The target is holo-[acyl-carrier-protein] synthase from Veillonella.

Target sequence: MKLGIDIIEIERIQKAIERNNAFIERVYTPTEVSYCKGKGKHQYESFAGLYAAKEAFLKALGTGMRYGSWQEIQIDHDELGAPYITISGVFKNIFEQAGYSDVQVSISHCQNIAMAQVILSK

Starting nanobody, numbered sequentially along the chain: QVQLVESGGGLVQPGGSLRLSCAASGREFGLLYMNWVRQPPGKGLEWVSGISHDSKYKTYADSVEGRFTIIRDNDKKMVYLQMTSLKTEDTAVYYCAKGDNPFPEPEYDYEGQGTQVTVSS

In silico complex, binder last:
């Protein structure tokens, strides 16, 4: 069982998105962008939460930021709004080769900070 | 372990074209997210473009979008930057770098000496 956690300032994410269109395209899938933008003026909390979840996943997997792409770690939501992770590409191969079979995620935020925790289990 | 060597820089007139090359070594190249970054005279590093290991995701800084194209060839372990419609503002030392840091901070993992691009009439 492996654990990862990440905390990020929502304002840092907001500034990155507002400053540079490439940030959104580099980090988020179209599905994730639609989800976050659907929150209207609260969209940046969602963008920050999803970013924290991807970082937490990478920390749990232990691969560093040099492999694959951010879009291979997609945060989806079930019918009750609970987040779950869909893994593809290079990260899916690494995840399976390490012998993991399950990934769980929890995301939370307050006014200024988003955080996420990821658990990988065999 | 991946080593990176840039080439293809030179002197070019505004509006001209240039193709930069990055030769990589090491067996993990085909798994790596790759970038071009540049350092204009007297300024810090700025990110230019990035490409995923399988070329599915290509991204560009706003200042070069529509003018530059990033390309990779995993069989040859090469990354290219095709530059067109060059401007004097594009004058810089260009480096290729590994890793996917989406923030514009200059903590890219680059190891080469870079290649100089000078756009001047």
């Amino acid at each position: 069982m492996k654990l990862g956690i990440d905390i990020i300032e929502i304002e840092r994410i907001q500034k990155a998105i507002e400053r540079n269109n490439a940030f959104i395209e580099r980090v988020y899938t179209p599905t994730e962008v639609s989800y976050c933008k659907g929150k209207g003026k609260h969209q940046y909390e969602s963008f920050a939460g999803l970013y924290a979840a991807k970082e937490a996943f990478l920390k749990a997997l232990g691969t560093g930021m040099r492999y694959g792409s951010w879009q291979e770690i997609q945060i989806d939501h079930d019918e009750l709004g609970a987040p779950y992770i869909t893994i593809s590409g290079v990260f899916k191969n690494i995840f399976e080769q390490a012998g993991y079979s399950d990934v769980q995620v929890s995301i939370s935020h307050c006014q200024n900070i988003a955080m996420a925790q990821v658990i990988l289990s065999k | 372990q991946v080593q990176l060597v840039e080439s293809g820089g030179g002197l070019v007139q505004p509006g001209g074209s240039l193709r930069l090359s990055c030769a990589a070594s090491g067996r993990e190249f085909g798994l790596l997210y790759m970038n071009w970054v540049r350092q204009p005279p007297g300024k810090g590093l700025e990110w230019v473009s990035g490409i995923s290991h399988d070329s599915k995701y290509k991204t560009y800084a706003d200042s070069v979008e529509g003018r530059f194209t990033i390309i990779r060839d995993n069989d040859k372990k090469m990354v290219y930057l095709q530059m067109t419609s060059l401007k004097t503002e594009d004058t810089a030392v260009y480096y290729c770098a590994k890793g996917d840091n989406p923030f514009p901070e200059p903590e890219y993992d680059y190891e080469g000496q870079g290649t100089q691009v000078t756009v001047s009439s």

Every structure and outcome here is computed, and none has been measured.

## Mutant 1: positions 101 and 102

The modeled complex suggests that mutating the nanobody's Asn101 to Gly and Pro102 to Val loosens binding. Neither the start nor this mutant is placed reliably on the target, so there are no contacts to explain the difference. The start remains our baseline, the best design so far.

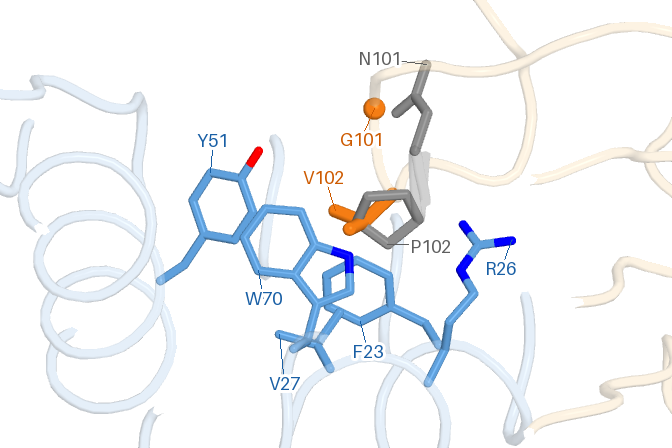
Asn101 to Gly and Pro102 to Val near target Phe23, Tyr51 and Trp70, with old side chains gray, new ones orange and target residues blue. In every panel, a dashed line is a polar contact in that particular model; a bond that most other predictions lack is treated as absent in the text.

## Mutant 2: position 103

On this prediction, Phe103 to Glu would make binding much stronger. The nanobody now takes up a definite pose, although Glu103 lies close to the target's Glu55. Two carboxylates should repel, so this contact does not explain the gain. The mutant becomes the baseline.

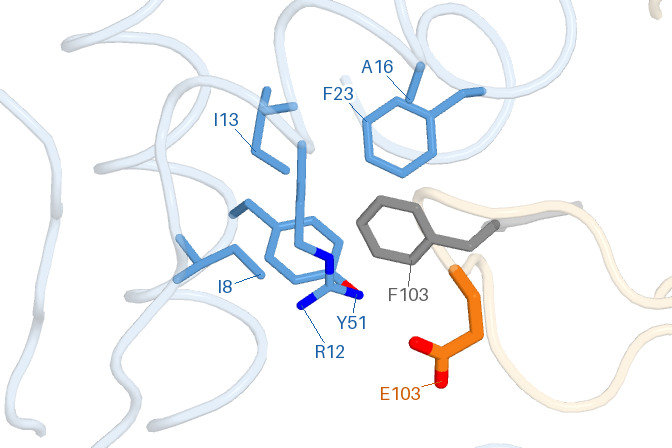
Phe103 to Glu, with target Ile8, Arg12, Ile13, Phe23 and Tyr51.

## Mutant 3: positions 57 and 103

Swapped into the baseline, Tyr57 to His and Glu103 to Phe are predicted to impair binding severely. Tyr57 rests against target Gln71 in the baseline, whereas the mutant has no dependable pose. Restoring Phe103 alone would recreate the much weaker start, so we learn little about His57. We keep neither mutation.

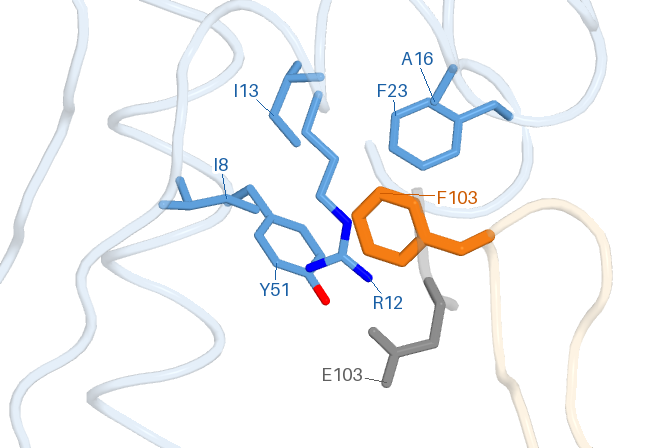
Glu103 to Phe, with target Ile8, Ile13, Ala16, Phe23 and Tyr51.

## Mutant 4: position 57

For Tyr57 to Thr, the computed call is far worse, and the nanobody no longer docks convincingly. Threonine is short and branched, and probably cannot replace the broad face that the tyrosine ring offers to target Gln71. Tyr57 stays.

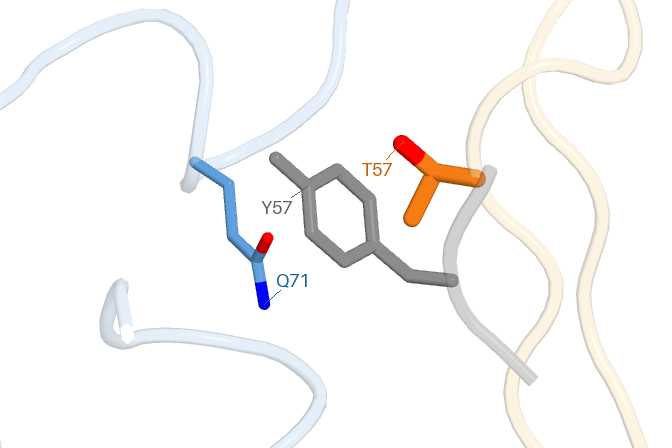
Tyr57 to Thr beside target Gln71.

## Mutant 5: positions 57 and 101

The model suggests that Tyr57 to His with Asn101 to Ser greatly loosens binding. In the baseline, Tyr57 meets target Gln71 and Asn101 lies against target Met65. Both side chains shrink and the pose becomes uncertain, but we cannot divide the blame between them. The baseline stands.

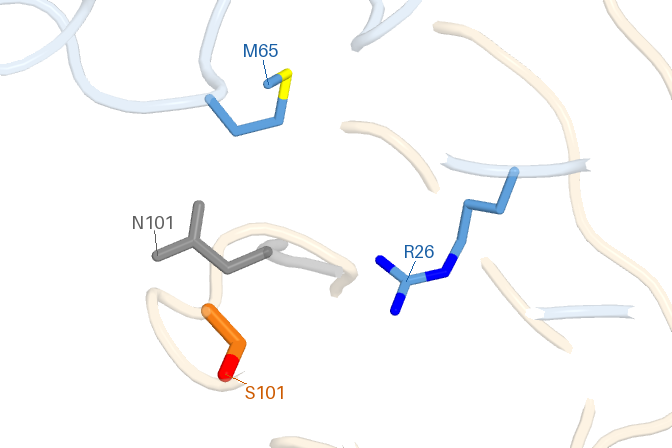
Asn101 to Ser, with target Arg26 and Met65.

## Mutant 6: positions 31 and 57

As predicted here, Leu31 to Trp with Tyr57 to Thr would make binding much weaker. The original residues touch target Tyr67 and Gln71, respectively, and the mutant finds no clear placement. Thr57 does this much damage alone, so the bulky tryptophan cannot be judged separately. Both are dropped.

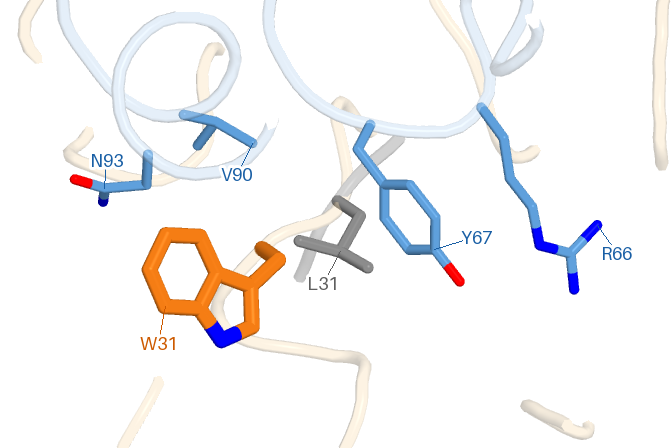
Leu31 to Trp, with target Arg66, Tyr67 and Val90.

## Mutant 7: positions 53 and 103

Introduced into the baseline, His53 to Asn and Glu103 to Phe boost predicted binding. The pose shifts. Where Glu103 sits near a like charge, Phe103 nestles among target Ile8, Arg12, Ile13, Ala16, Phe23 and Tyr51, a largely hydrophobic patch well suited to an aromatic ring. His53 lies against target Gly68 and Val90 and hydrogen-bonds to Ser69, while the smaller Asn53 only grazes Gly68, Glu72 and Val90.

Elsewhere, the nanobody's Leu31 gains a backbone hydrogen bond with target Gly68, its Leu32 reaches target Tyr67, and its Tyr33 trades target Arg26 for Met65. Its Tyr60 and Asn101 lose their respective contacts with target Asn21 and Met65.

This mutant differs from the start only by Asn53, which isolates that mutation's benefit when Phe103 is present. My inference is that the smaller residue lets the nanobody settle with both the ring and the backbone engaged. This is the new baseline.

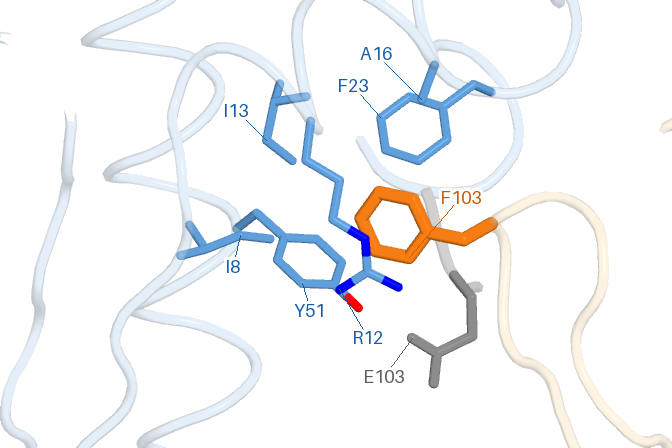
Glu103 to Phe, with target Ile8, Arg12, Ile13, Ala16, Phe23 and Tyr51.

## Mutant 8: positions 33 and 108

Tyr33 to Trp with Tyr108 to His comes out far worse in the prediction, leaving no trustworthy pose. Baseline Tyr33 lies against target Met65 and Ser69 and pairs its backbone with that of Arg66, while the nanobody's Tyr108 merely brushes target Arg26. That makes position 33 the likelier culprit, though the pair cannot prove it. Neither is kept.

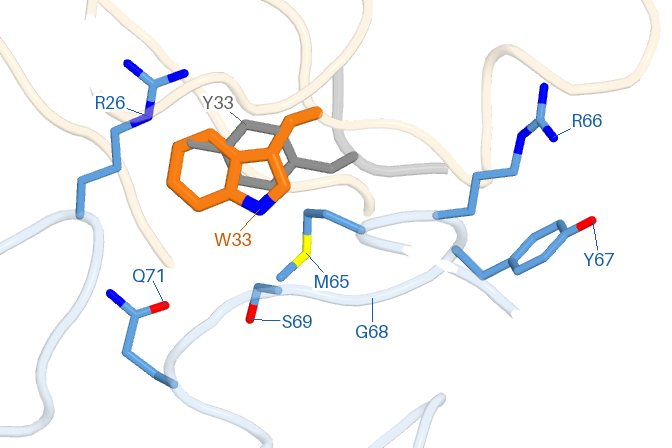
Tyr33 to Trp, with target Arg26, Met65, Arg66 and Ser69.

## Mutant 9: position 33

The modeling suggests that Tyr33 to Val sharply loosens binding, and the complex is no longer well defined. Valine can still make backbone hydrogen bonds in principle, so I suspect that the tyrosine's packing helps hold the main chain against target Arg66. Hydrophobicity alone seems insufficient, and Tyr33 stays.

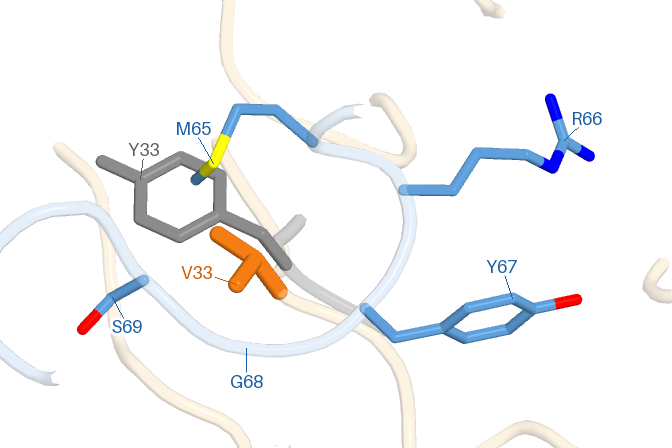
Tyr33 to Val beside the target stretch from Met65 to Ser69.

## Mutant 10: position 31

On this prediction, Leu31 to His would make binding far weaker. Leucine packs against target Tyr67 and Val90 while its backbone bonds to Gly68. With histidine the docking becomes unreliable, plausibly because a flat, polar ring fits these nonpolar neighbors poorly. We retain Leu31.

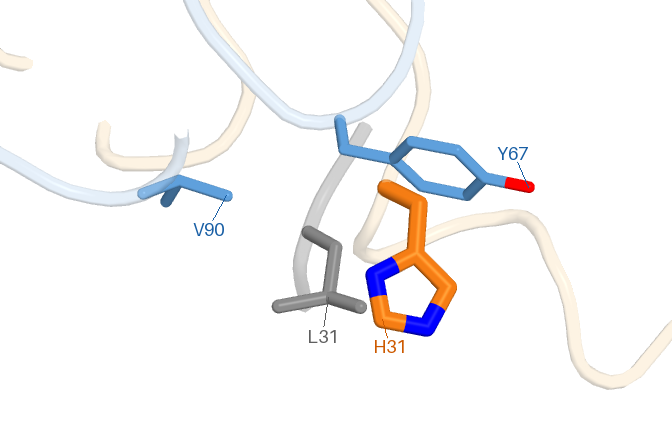
Leu31 to His, with target Tyr67 and Val90.

## Mutant 11: position 33

Placed in the baseline, Tyr33 to Gln is expected to impair binding heavily. No settled pose emerges. Glutamine has more reach than valine and can form hydrogen bonds, but its flexible chain apparently cannot stand in for the ring against target Met65 and Ser69. The baseline is unchanged.

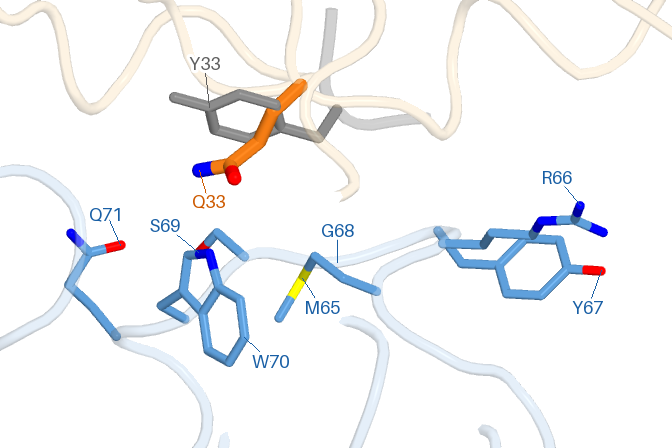
Tyr33 to Gln, with target Met65, Arg66, Ser69 and Trp70.

## Mutant 12: positions 53 and 57

For Asn53 to Tyr with Tyr57 to Thr, the computed verdict is far worse. The nanobody docks, but in a shifted pose. Unlike the lightly engaged asparagine, Tyr53 presses on target Tyr67 and Val90 and bonds to the Tyr67 backbone. Thr57 gives up the tyrosine's packing on target Ser69 and Gln71 and only skims Glu72, Gly89 and Val90.

The nanobody's Leu31 switches its backbone partner from target Gly68 to Tyr67, and its Leu45 gains a backbone bond to target Ala22. Meanwhile, target Tyr67 loses a hydrogen bond from nanobody Glu28 and packing from Leu32. The new contacts seem not to repay the lost ones, and both mutations are discarded.

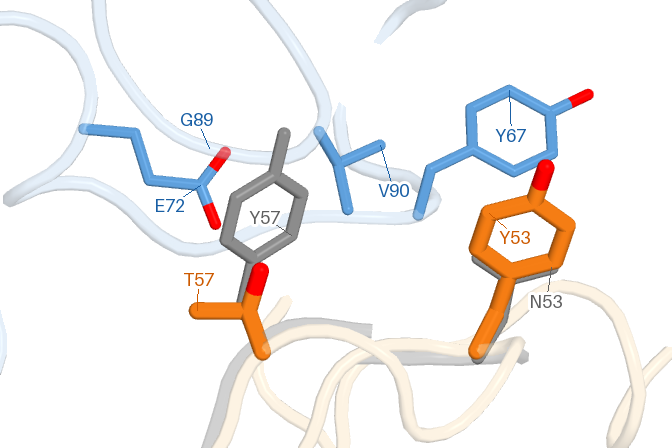
Asn53 to Tyr and Tyr57 to Thr, with the old binder laid onto the new pose beside target Tyr67, Glu72, Gly89 and Val90.

## Mutant 13: positions 33 and 100

The model suggests that Tyr33 to Thr with Asp100 to Thr loosens binding drastically, with no credible pose remaining. Baseline Asp100 makes a salt bridge with target Arg26, a hydrogen bond to Trp70 and a backbone bond with Met65. Threonine cannot supply that charge, but the Tyr33 ring disappears too, so the effects are entangled. We carry neither forward.

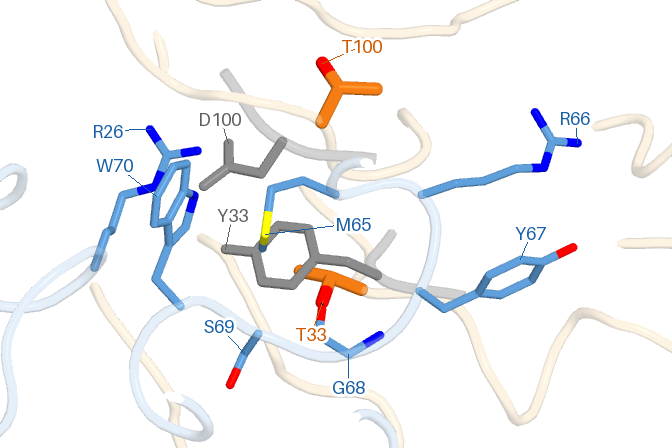
Tyr33 to Thr and Asp100 to Thr, with target Arg26, Met65, Arg66 and Trp70.

## Mutant 14: position 57

By this calculation, Tyr57 to Asp would make binding much weaker. A ring lying against target Ser69 and Gln71 gives way to a short carboxylate that is costly to desolvate, and the placement becomes doubtful. As with threonine, lost reach and packing surface are a reasonable explanation. The baseline holds.

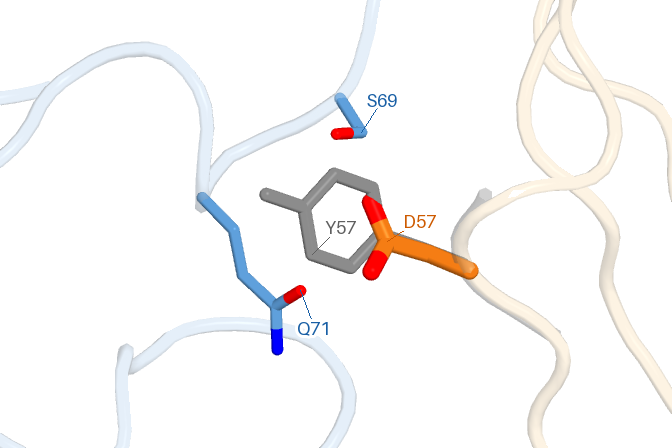
Tyr57 to Asp, with target Ser69 and Gln71.

## Mutant 15: positions 53 and 103

Swapped into the baseline, Asn53 to His and Phe103 to Leu strongly impair modeled binding. The complex still forms, with His53 hydrogen-bonding to target Glu72 and touching Val90. Leu103 keeps target Arg12, Ile13, Phe23 and Tyr51 but misses Ile8 and Ala16.

Nearby, the nanobody's Pro104 picks up target Arg12, while its Asn101 loses a backbone hydrogen bond to target Arg26 and its Pro102 leaves target Val27. Leucine may underfill the patch, but His53 is already known to fare poorly alongside Phe103, so either could be responsible. Both are set aside.

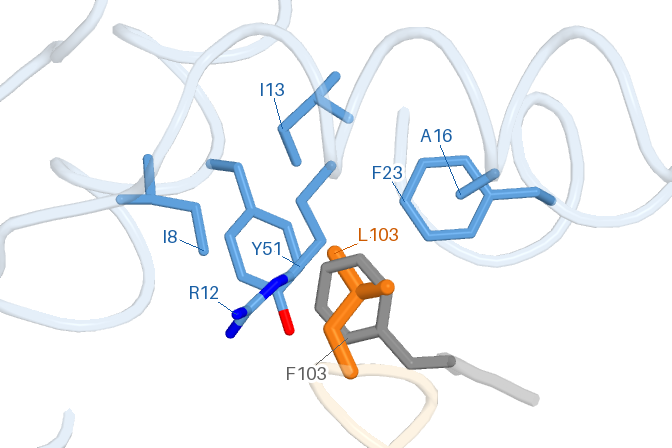
Phe103 to Leu, with target Ile8, Arg12, Ile13, Ala16, Phe23 and Tyr51.

## Mutant 16: position 33

For Tyr33 to Lys, the predicted call is far worse, and the pose is unresolved. Lysine removes the ring from target Met65 and brings a positive charge toward a surface bearing Arg26 and Arg66. Neutral replacements fail too, so lost shape is a simpler inference than repulsion. Tyr33 remains.

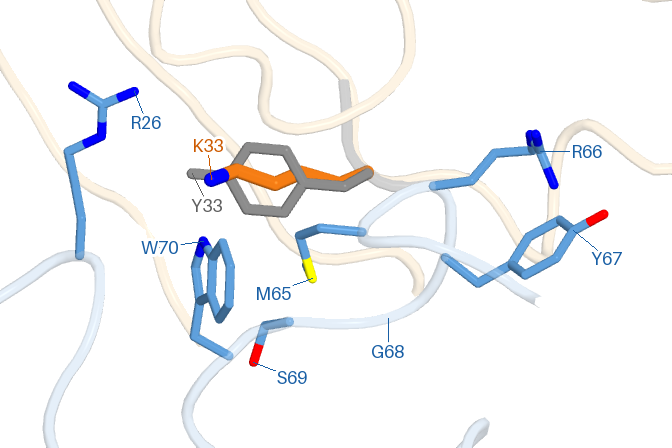
Tyr33 to Lys, with the variant laid onto the earlier pose beside target Arg26, Met65 and Arg66.

## Mutant 17: position 33

The modeling suggests that Tyr33 to Thr alone greatly loosens binding. Like valine, threonine is probably too short to reproduce the packing on target Met65, and no reliable pose results. This mutation suffices to explain mutant 13, leaving the cost of changing Asp100 unknown. We keep the baseline.

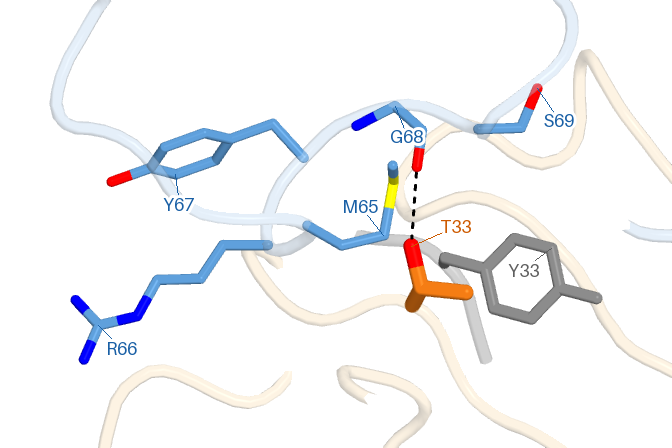
Tyr33 to Thr beside the target stretch from Met65 to Ser69.

## Mutant 18: positions 57 and 104

On this prediction, Tyr57 to His with Pro104 to Asp would make binding stronger. His57 gives up the tyrosine's contact with target Ser69 but still packs against Gln71, now also touches Arg26, and hydrogen-bonds to both Gln71 and the Glu25 backbone. Imidazole offers a flat face with nitrogens that can donate or accept, which suits this polar spot.

The nanobody's Tyr33 also lets go of target Ser69, and its Asp54 no longer sits near the like charge of target Glu72. Neither proline nor aspartate at 104 makes a lasting target contact. The contacts therefore point to His57, but Asp104 could act through loop conformation, and no mutant separates them. Both are kept.

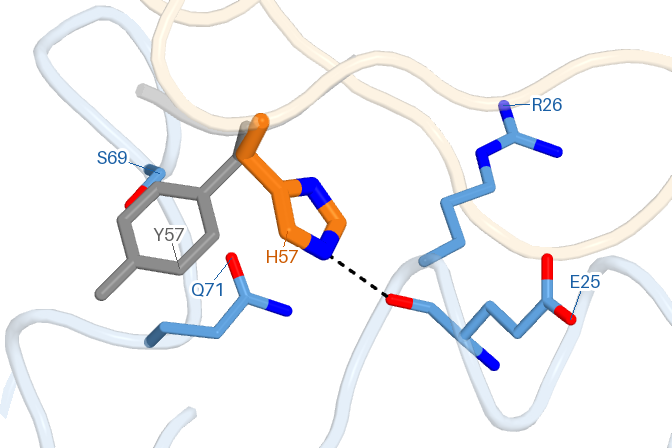
Tyr57 to His, with target Glu25, Arg26, Ser69 and Gln71.

## What the predictions favor

Mutant 18 is the best design overall and is predicted to bind far better than the start, with a confidently modeled interface. It carries His53 to Asn, Tyr57 to His and Pro104 to Asp.

Final sequence: QVQLVESGGGLVQPGGSLRLSCAASGREFGLLYMNWVRQPPGKGLEWVSGISNDSKHKTYADSVEGRFTIIRDNDKKMVYLQMTSLKTEDTAVYYCAKGDNPFDEPEYDYEGQGTQVTVSS

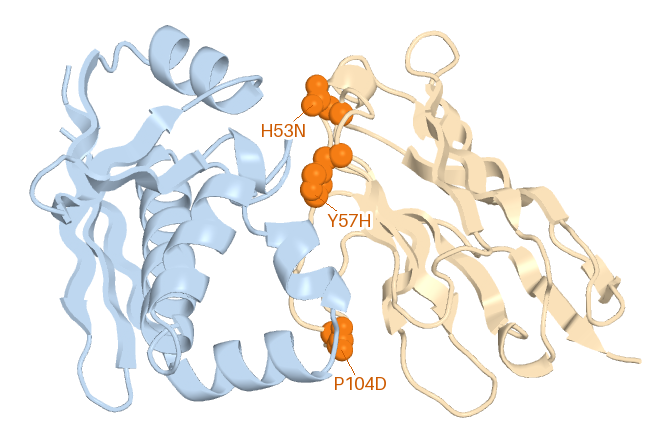
The whole final complex, with the target pale blue, the binder pale orange and the side chains that differ from the start as orange spheres.

The predictions favor a binder that follows the target's Met65 to Ser69 loop, backbone to backbone. The nanobody's Leu31 and Tyr33 do this, supported by its Glu28 and Leu32 on target Tyr67. Keep leucine at 31, where histidine fares badly, and tyrosine at 33, where Val, Gln, Lys and Thr each fail alone. A small residue, asparagine, is favored at 53, even though larger rings make closer contacts there.

The target's hydrophobic patch around Phe23 and Tyr51 is best served by the nanobody's Pro102 and Phe103, with the phenylalanine paying off when Asn53 accompanies it. Beside them, Asp100 supplies a negative charge for target Arg26. The case for Asp100 and Pro102 rests mainly on contacts, since neither is mutated alone. The same goes for the untested Trp47, Thr59 and Asp62, which cover target Asn21, Ala22, Glu25 and Arg26.

At binder position 57, the predictions favor a ring against target Gln71, with histidine in the best design, and disfavor the short Thr and Asp. Above all, they argue against stripping the rings from 33 and 57, or adding local contacts at the expense of the established backbone pairing with the target loop.